# Substitutions at an antibody interface with an eL8-family protein

The antibody Fv studied here covers a mostly helical surface of a bacterial ribosomal protein eL8/eL30/eS12/Gadd45 domain-containing protein. A helix near the N-terminus and two later helical stretches present hydrophobic side chains among polar residues and several lysines.

Target: MYGKEIHTVNLDIKTETLVGFALKAGQVVRGFDAVRHAAERNSLSLILIKEEISENSEQKLKRTLKNMNIPICKIKKNRDWKLTWGIETHKILGILKGNLGSSIVKNINAGV

Starting Fv: VH: EVQLVESGGGLVQPGGSLRLSCAASEFISDDDLMSWVRQAPGKGLEWVSVIYESTIIEYADSVKGRFTISRDSSKNTLYLQMNSLRAEDTAVYYCARRDLSGEFHYWGQGTLVTVSS VL: DIQMTQPPSPLFASVGDRVTITCRASQSVGIFLAWYQQKPGKAPKLLIYKTSNLQSGVPSRFSGSGSETEFTLTISSLQPDDFATYYCQQLFDLRATFGQGTKVEIK

Modelled complex:
């Protein structure tokens, strides 16, 4: 029912750091299938996608999530995810619900 | 410039308790990541505890269950409650502040805790 | 916890030497790595943050490089003021662990 309009954002240094904390805490899932699975279990606070994701992949994600109320942000290419978070190949991340997830969402919303 | 001043160190017997304070010269926001770091005499730096947004707290395994970090925003002060002290807790204890928005790192000058019979 | 490993101390050097100190992480910390200088009886002083960014007021002879698990602090031409102990710290995790330190001593 509810599709998310995807806005492209720059993550500030604080938000990048918080995502790193969530990654180390095991509170981030990686890749389309893992994100879909977590979304179906209502365990996501936020979905992050790379700006350079293909249009087909973006539309697939939108279709898969159209009945779910999960924010999706496209991250402007200003840093390599490998260098920032040690993520080599994935273009989609899911931030799990929790205190870190809530803090990440709050900081993205304050910056938009 | 932010100045951090630790206090509350001293000599205490094993099994005793001590509360360290860290007073800041400028407001410490909930967005500041506040830490305690210790250094035993002649040894390296050891991270002890961190608090962010009052609800995000971690402890080193060596102190978990014995030490409690807290902050009082109205007094602009960070605390470390240290219970069940051991000889290996002997160290200079530093308060450190990190501003995640600006990557600033501020350190106090430290307060000495000596745990000895 | 993420373990940070530095070379054993001391590292002997002379004024004017190019000094390289390495730091290895047990798992990727991305670029979230800081370097500190500490002199006896003093608090640590931040030199480098996010791997390669020089903190304000730090001389340009200091530089940092690396990523993920391998990091290097370089002093291009050692000065008398640079004899000190150097620590790396990963800031990727809330449990922000330090290396054991590398003391730079006069040769």
């Amino acid at each position: 029912m509810y599709g998310k309009e995807i806005h492209t954002v720059n993550l500030d240094i604080k938000t990048e750091t918080l995502v790193g904390f969530a990654l180390k805490a095991g509170q981030v899932v990686r890749g389309f299938d893992a994100v879909r699975h977590a979304a179906e279990r209502n365990s996501l606070s936020l979905i992050l996608i790379k700006e350079e994701i293909s249009e087909n992949s973006e539309q697939k994600l939108k279709r898969t999530l159209k009945n779910m109320n999960i924010p999706i942000c496209k991250i402007k290419k200003n840093r390599d995810w490998k260098l920032t978070w040690g993520i080599e190949t994935h273009k989609i991340l899911g931030i799990l619900k929790g205190n870190l997830g809530s803090s990440i969402v709050k900081n993205i919303n304050a910056g938009v | 410039e932010v100045q951090l001043v630790e206090s509350g160190g001293g000599l205490v017997q094993p099994g005793g308790s001590l509360r360290l304070s860290c007073a800041a010269s400028e407001f410490i926001s909930d967005d500041d990541l506040m830490s305690w770091v210790r250094q035993a005499p002649g040894k390296g730096l050891e991270w002890v505890s961190v608090i962010y947004e009052s609800t995000i707290i971690e402890y080193a395994d060596s102190v978990k269950g014995r030490f409690t970090i807290s902050r009082d925003s109205s007094k602009n002060t960070l605390y470390l409650q240290m219970n069940s002290l051991r000889a290996e807790d002997t160290a200079v204890y530093y308060c450190a502040r990190r501003d995640l928005s600006g990557e600033f790192h501020y350190w106090g000058q430290g307060t000495l805790v000596t745990v000895s019979s | 916890d993420i373990q940070m490993t530095q070379p054993p101390s001391p590292l002997f050097a002379s004024v004017g030497d190019r000094v390289t100190i390495t730091c290895r992480a047990s798992q990727s910390v991305g670029i979230f790595l800081a370097w500190y200088q500490q002199k006896p009886g003093k608090a640590p002083k931040l030199l480098i943050y996010k791997t390669s960014n020089l903190q304000s007021g730090v001389p340009s002879r200091f530089s940092g490089s690396g990523s993920e698990t391998e990091f290097t602090l370089t002093i291009s031409s050692l000065q008398p003021d640079d004899f000190a102990t150097y620590y790396c710290q990963q800031l990727f995790d809330l449990r922000a662990t330090f290396g054991q330190g590398t003391k730079v001593e006069i040769k």

All structures are computed, and every outcome is a prediction from a modeled interface rather than a measurement. Each mutant is built on and compared with the parent, the best design so far. Antibody residues are labeled VH or VL, and numbering runs sequentially along each chain.

## 1. VL Leu91→Gly

VL Leu91, in CDR-L3, only grazes target Phe21. Replacing it with glycine is predicted to destabilize the complex greatly. The mutant has no reliable pose, so the cause is uncertain; in this parent, the leucine may help shape the loop.

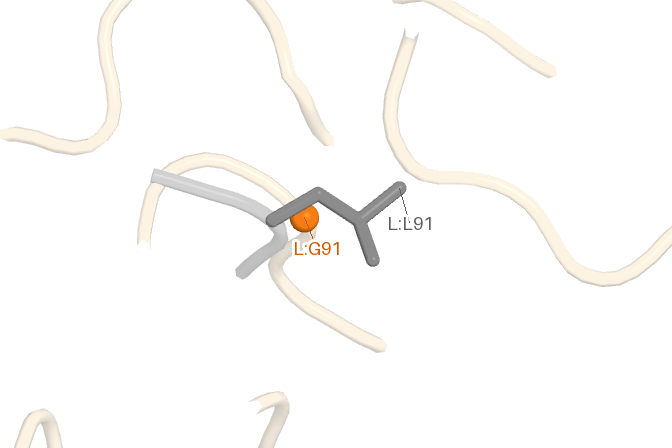
VL Leu91→Gly, with the old side chain gray and the new residue orange; target residues, blue in close-ups, are too distant to appear. Only one of the repeated predictions is pictured each time, with dashes for its possible hydrogen bonds; the text counts only contacts that most of the models share.

## 2. VH Leu33→Phe / VH Ser101→Asp / VL Gly30→Leu / VL Leu91→Val

VH Leu33 rests against target Phe21, which VL Leu91 brushes. VH Ser101 lightly touches target Ile13 and Lys14, while VL Gly30 skims target Lys82, Leu83, Thr84 and Gly86. Together, the substitutions leave predicted stability about the same, and the parent stays.

VH Phe33 still meets Phe21, VL Leu30 reaches target Trp85 and Gly86, and VH Tyr52 and Thr55 gain contacts. However, VL Ile31 loses its backbone hydrogen bond to target Leu83, and packing against target Ile13 and Glu16 is lost. Gains and losses may cancel.

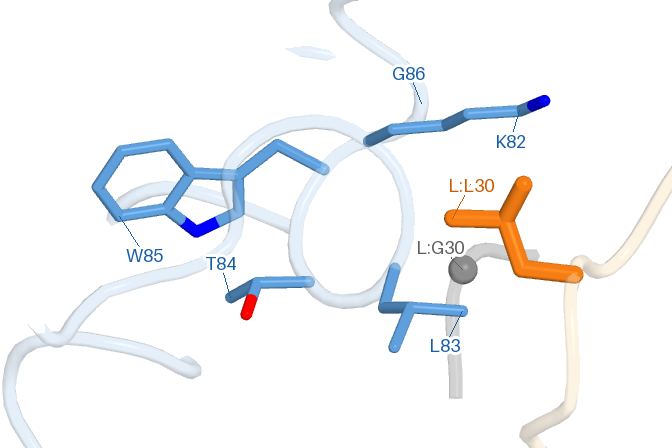
VL Gly30→Leu beside target Lys82, Leu83, Thr84, Trp85 and Gly86.

## 3. VH Tyr52→His

In CDR-H2, VH Tyr52 lies against target Leu18. Histidine is predicted to destabilize the complex and is dropped. No dependable pose emerges, but a smaller, more polar ring is plausibly a poorer partner for leucine.

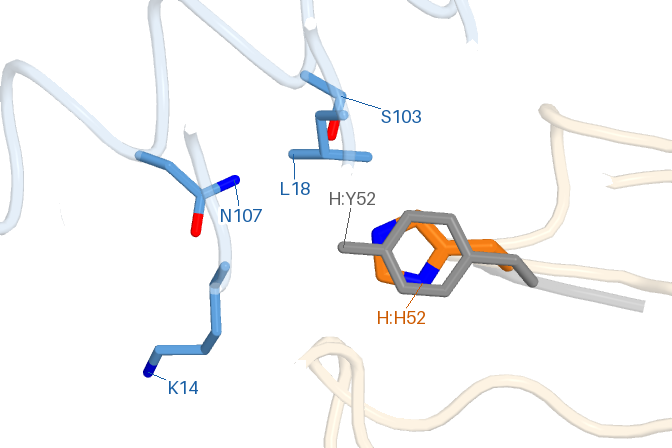
VH Tyr52→His with target Lys14, Leu18, Ser103 and Asn107.

## 4. VH Leu100→Gln

VH Leu100, in CDR-H3, nestles among target Lys14, Thr17 and Phe21. A large destabilization is predicted with glutamine, so leucine stays. The mutant cannot be placed with confidence. A polar amide probably suits the phenyl ring and the lysine's hydrocarbon stem poorly.

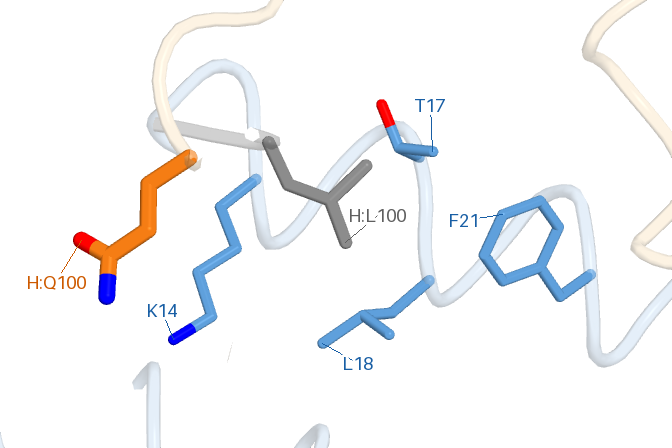
VH Leu100→Gln laid onto the parent's pose, with target Lys14, Thr17, Leu18 and Phe21.

## 5. VH Ser101→Tyr

The neighboring VH Ser101 makes only glancing contact with target Ile13 and Lys14. Tyrosine is predicted to destabilize the complex severely and is not kept. With no trustworthy pose to inspect, one possibility is that its ring is too bulky so near the helix.

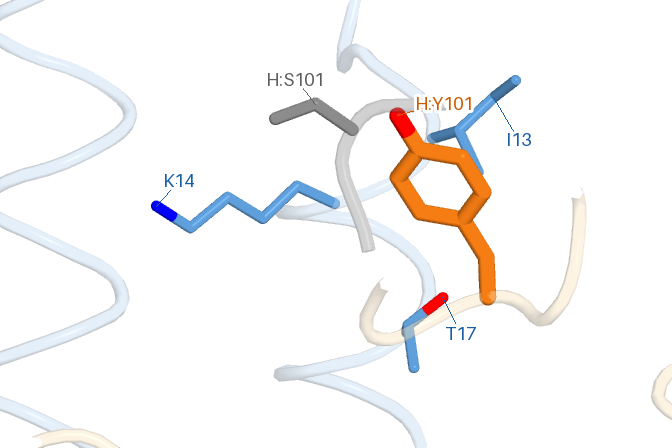
VH Ser101→Tyr laid onto the parent's pose, with target Ile13, Lys14 and Thr17.

## 6. VH Phe104→Lys

VH Phe104, further along CDR-H3, has no lasting contact with the target. Lysine is predicted to stabilize the complex, and this mutant becomes the parent.

The lysine makes no steady contact either, but other residues change theirs. VH Leu100 gains a backbone hydrogen bond to target Thr17 and packing against target Leu18. VH Ser101 takes over from VH Glu103 against target Ile13, and VH Asp31 loses its packing with target Lys14. The benefit seems indirect, perhaps through a resettled loop.

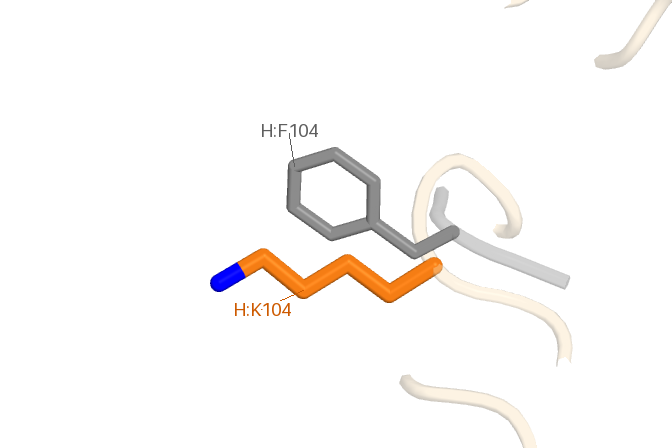
VH Phe104→Lys, with no target residue near enough to draw.

## 7. VH Glu103→Gln

In this parent, VH Glu103 has no regular partner on the target. Swapping its carboxylate for an amide has little predicted effect, and the parent is retained. Glutamine finds no partner either, which may explain why the charge matters little.

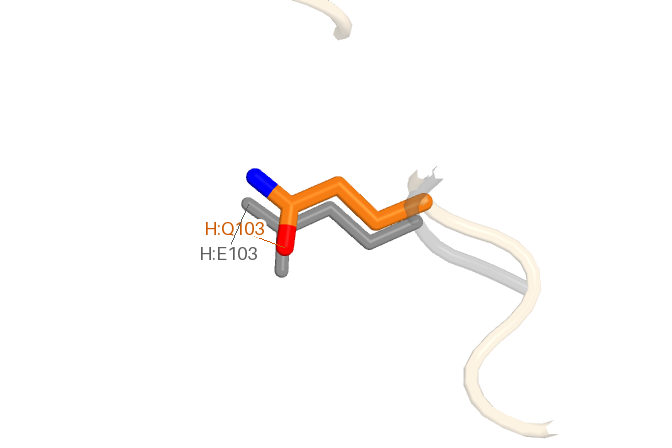
VH Glu103→Gln, with no target residue in range.

## 8. VL Leu91→Gly

VL Leu91 still just brushes target Phe21, and glycine now replaces it alongside VH Lys104. This time the substitution is predicted to stabilize the complex, and it is carried forward.

The glycine's faint contacts with target Thr17 and Phe21 do not explain the gain. Only VH position 104 distinguishes this mutant from mutant 1, which suggests that the two positions jointly influence how CDR-H3 and CDR-L3 fit together. A substitution's effect can reverse when the parent changes.

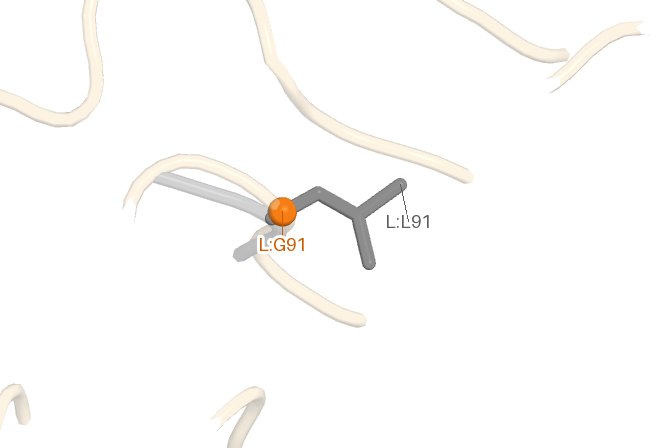
VL Leu91→Gly, with no target residue close enough to show.

## 9. VL Ile31→Tyr

VL Ile31, in CDR-L1, leans on target Leu83. With tyrosine, the complex is predicted to be more stable, making this the new parent.

Tyrosine contacts target Ile13 and Thr84, hydrogen-bonds to target Glu16, and pairs its backbone with that of Leu83. Its long, hydroxyl-tipped side chain probably helps by bridging two helical segments.

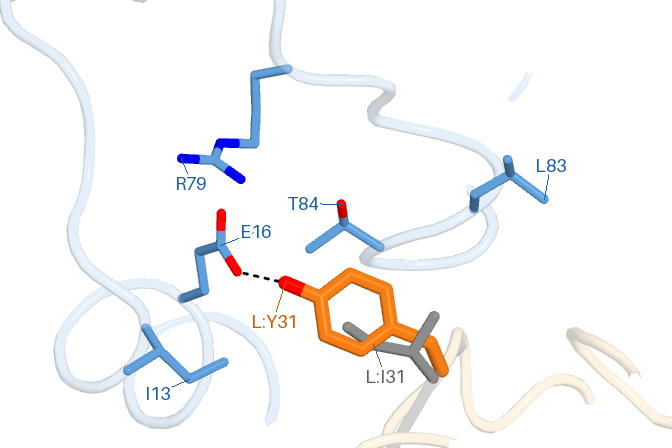
VL Ile31→Tyr among target Ile13, Glu16, Arg79, Leu83 and Thr84.

## 10. VL Ser28→Asp

VL Ser28, also in CDR-L1, skims target Gly86. Aspartate is predicted to destabilize the complex, so serine remains. The new side chain grazes target Lys82 and Gly86 without forming a salt bridge. Its charge may give up some hydration with little in return.

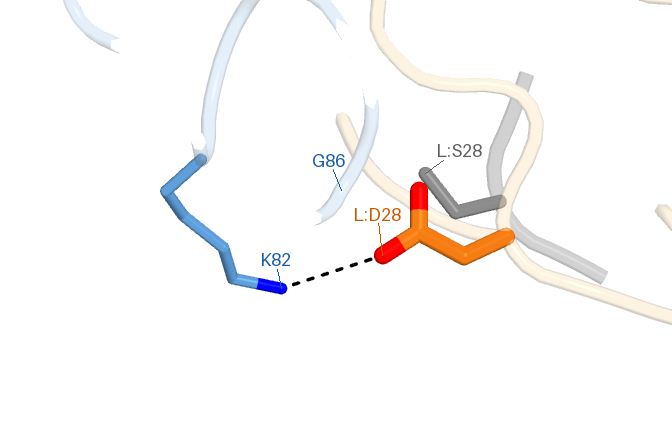
VL Ser28→Asp near target Lys82 and Gly86.

## 11. VH Tyr52→Phe

This substitution removes the hydroxyl from the ring that covers target Leu18. Predicted stability is essentially unchanged, and the parent stands. Phenylalanine keeps the Leu18 contact, although VH Glu53 loses a salt bridge to target Lys106. Taken with the histidine mutant, this suggests that the hydrophobic ring matters more than the hydroxyl.

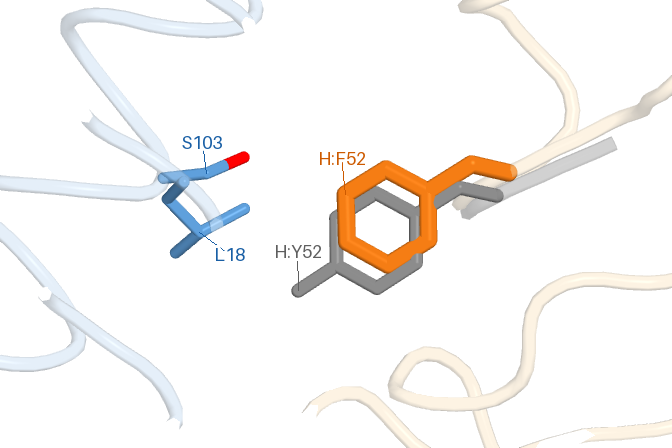
VH Tyr52→Phe with target Leu18 and Ser103.

## 12. VH Glu103→Gln

VH Glu103, still without a steady contact, is changed in a parent that now includes VL Gly91 and VL Tyr31. The prediction is again neutral, and the substitution is set aside. Glutamine remains unengaged, as before.

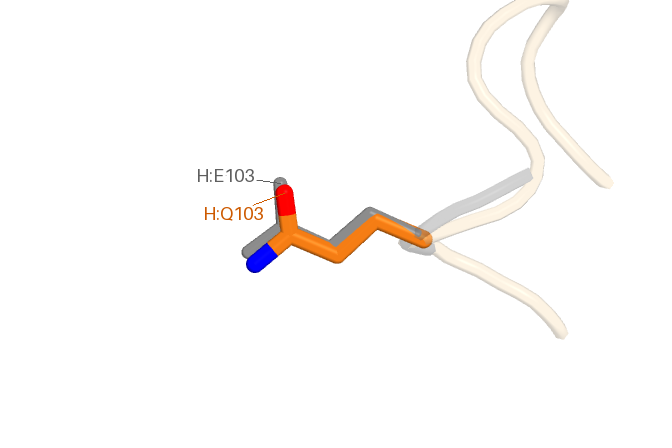
VH Glu103→Gln, with the target too distant to draw.

## 13. VH Ile56→Thr

VH Ile56, in CDR-H2, sits against target Asn99 and target Leu100. Threonine is predicted neither to stabilize nor to destabilize the complex, and is not adopted. The smaller side chain scarcely reaches either residue, so this packing probably contributes little.

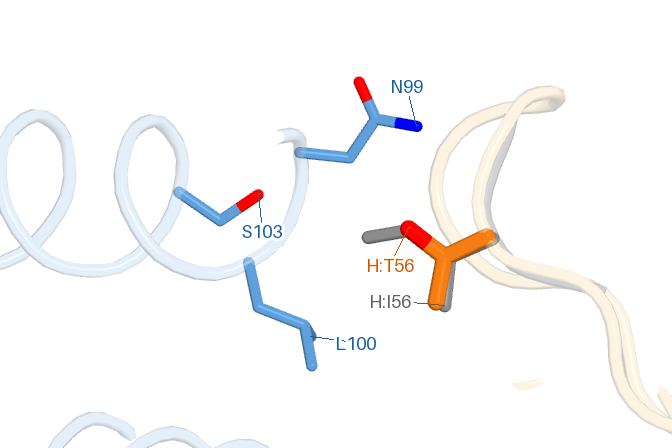
VH Ile56→Thr beside target Asn99, Leu100 and Ser103.

## 14. VL Gln55→Lys

VL Gln55, in CDR-L2, makes no persistent target contact. Lysine leaves predicted stability about where it was, and the parent is unchanged. The added charge apparently has nothing on the target to pair with.

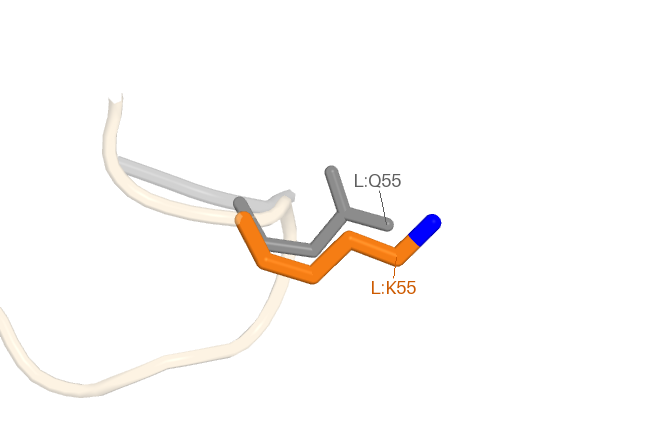
VL Gln55→Lys, with no target residue nearby to show.

## 15. VH Tyr52→Phe / VH Gly102→Thr / VH Glu103→Gln / VL Gln55→Lys

Of these four residues, only VH Tyr52 steadily touches the target, at Leu18. The combination is predicted to stabilize the complex, and all four substitutions are kept.

VH Phe52 still covers Leu18, while VH Gln103 now lies against target Ile13 and hydrogen-bonds to target Thr17. VH Thr102 and VL Lys55 make no steady contact. VH Asp31 gains packing with target Lys14 and a salt bridge to target Lys106, and VL Glu68 meets target Leu83. Meanwhile, VH Leu100 gives up its contacts with Thr17 and Leu18.

Three of the substitutions are neutral alone. Threonine may reshape CDR-H3 so that the glutamine reaches the helix, but it is never tested separately, so the credit belongs to the set.

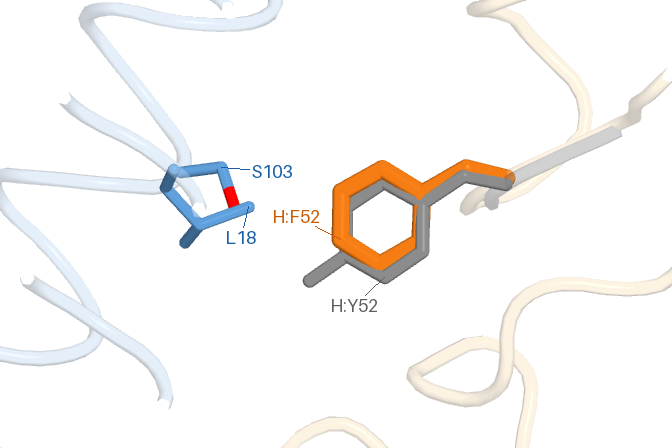
VH Tyr52→Phe next to target Leu18 and Ser103.

## The resulting design

Mutant 15 is the best design overall, with a complex predicted to be far more stable than the starting one. It carries VH Tyr52→Phe / Gly102→Thr / Glu103→Gln / Phe104→Lys and VL Ile31→Tyr / Gln55→Lys / Leu91→Gly.

Final Fv: VH: EVQLVESGGGLVQPGGSLRLSCAASEFISDDDLMSWVRQAPGKGLEWVSVIFESTIIEYADSVKGRFTISRDSSKNTLYLQMNSLRAEDTAVYYCARRDLSTQKHYWGQGTLVTVSS VL: DIQMTQPPSPLFASVGDRVTITCRASQSVGYFLAWYQQKPGKAPKLLIYKTSNLKSGVPSRFSGSGSETEFTLTISSLQPDDFATYYCQQGFDLRATFGQGTKVEIK

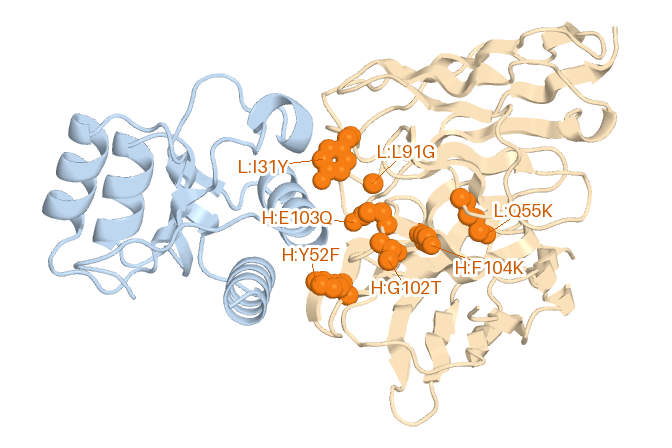
The whole final complex, with the target pale blue, the Fv pale orange, and side chains that differ from the start as orange spheres.

## What this target wants from a binder

The predictions favor hydrophobic cover for the helix near the target's N-terminus: leucine at VH 100 against Lys14 and Phe21, and tyrosine or phenylalanine at VH 52 against Leu18. They also favor side chains that both pack and hydrogen-bond around target Ile13, Glu16 and Thr17, namely tyrosine at VL 31 and, with its accompanying substitutions, glutamine at VH 103.

In the model, VL Phe32 and VL Phe92 link that helix to target Thr84 and Trp85. The acidic VH Asp31, VH Glu53, VL Glu68 and VL Asp93 pair with the target's lysines. None of these six is tested by substitution.

The predictions disfavor glutamine at VH 100, histidine at VH 52, a bulky tyrosine at VH 101 and aspartate at VL 28. Positions with little direct contact also count: lysine is favored at VH 104, and glycine at VL 91 is favored only once that lysine is in place.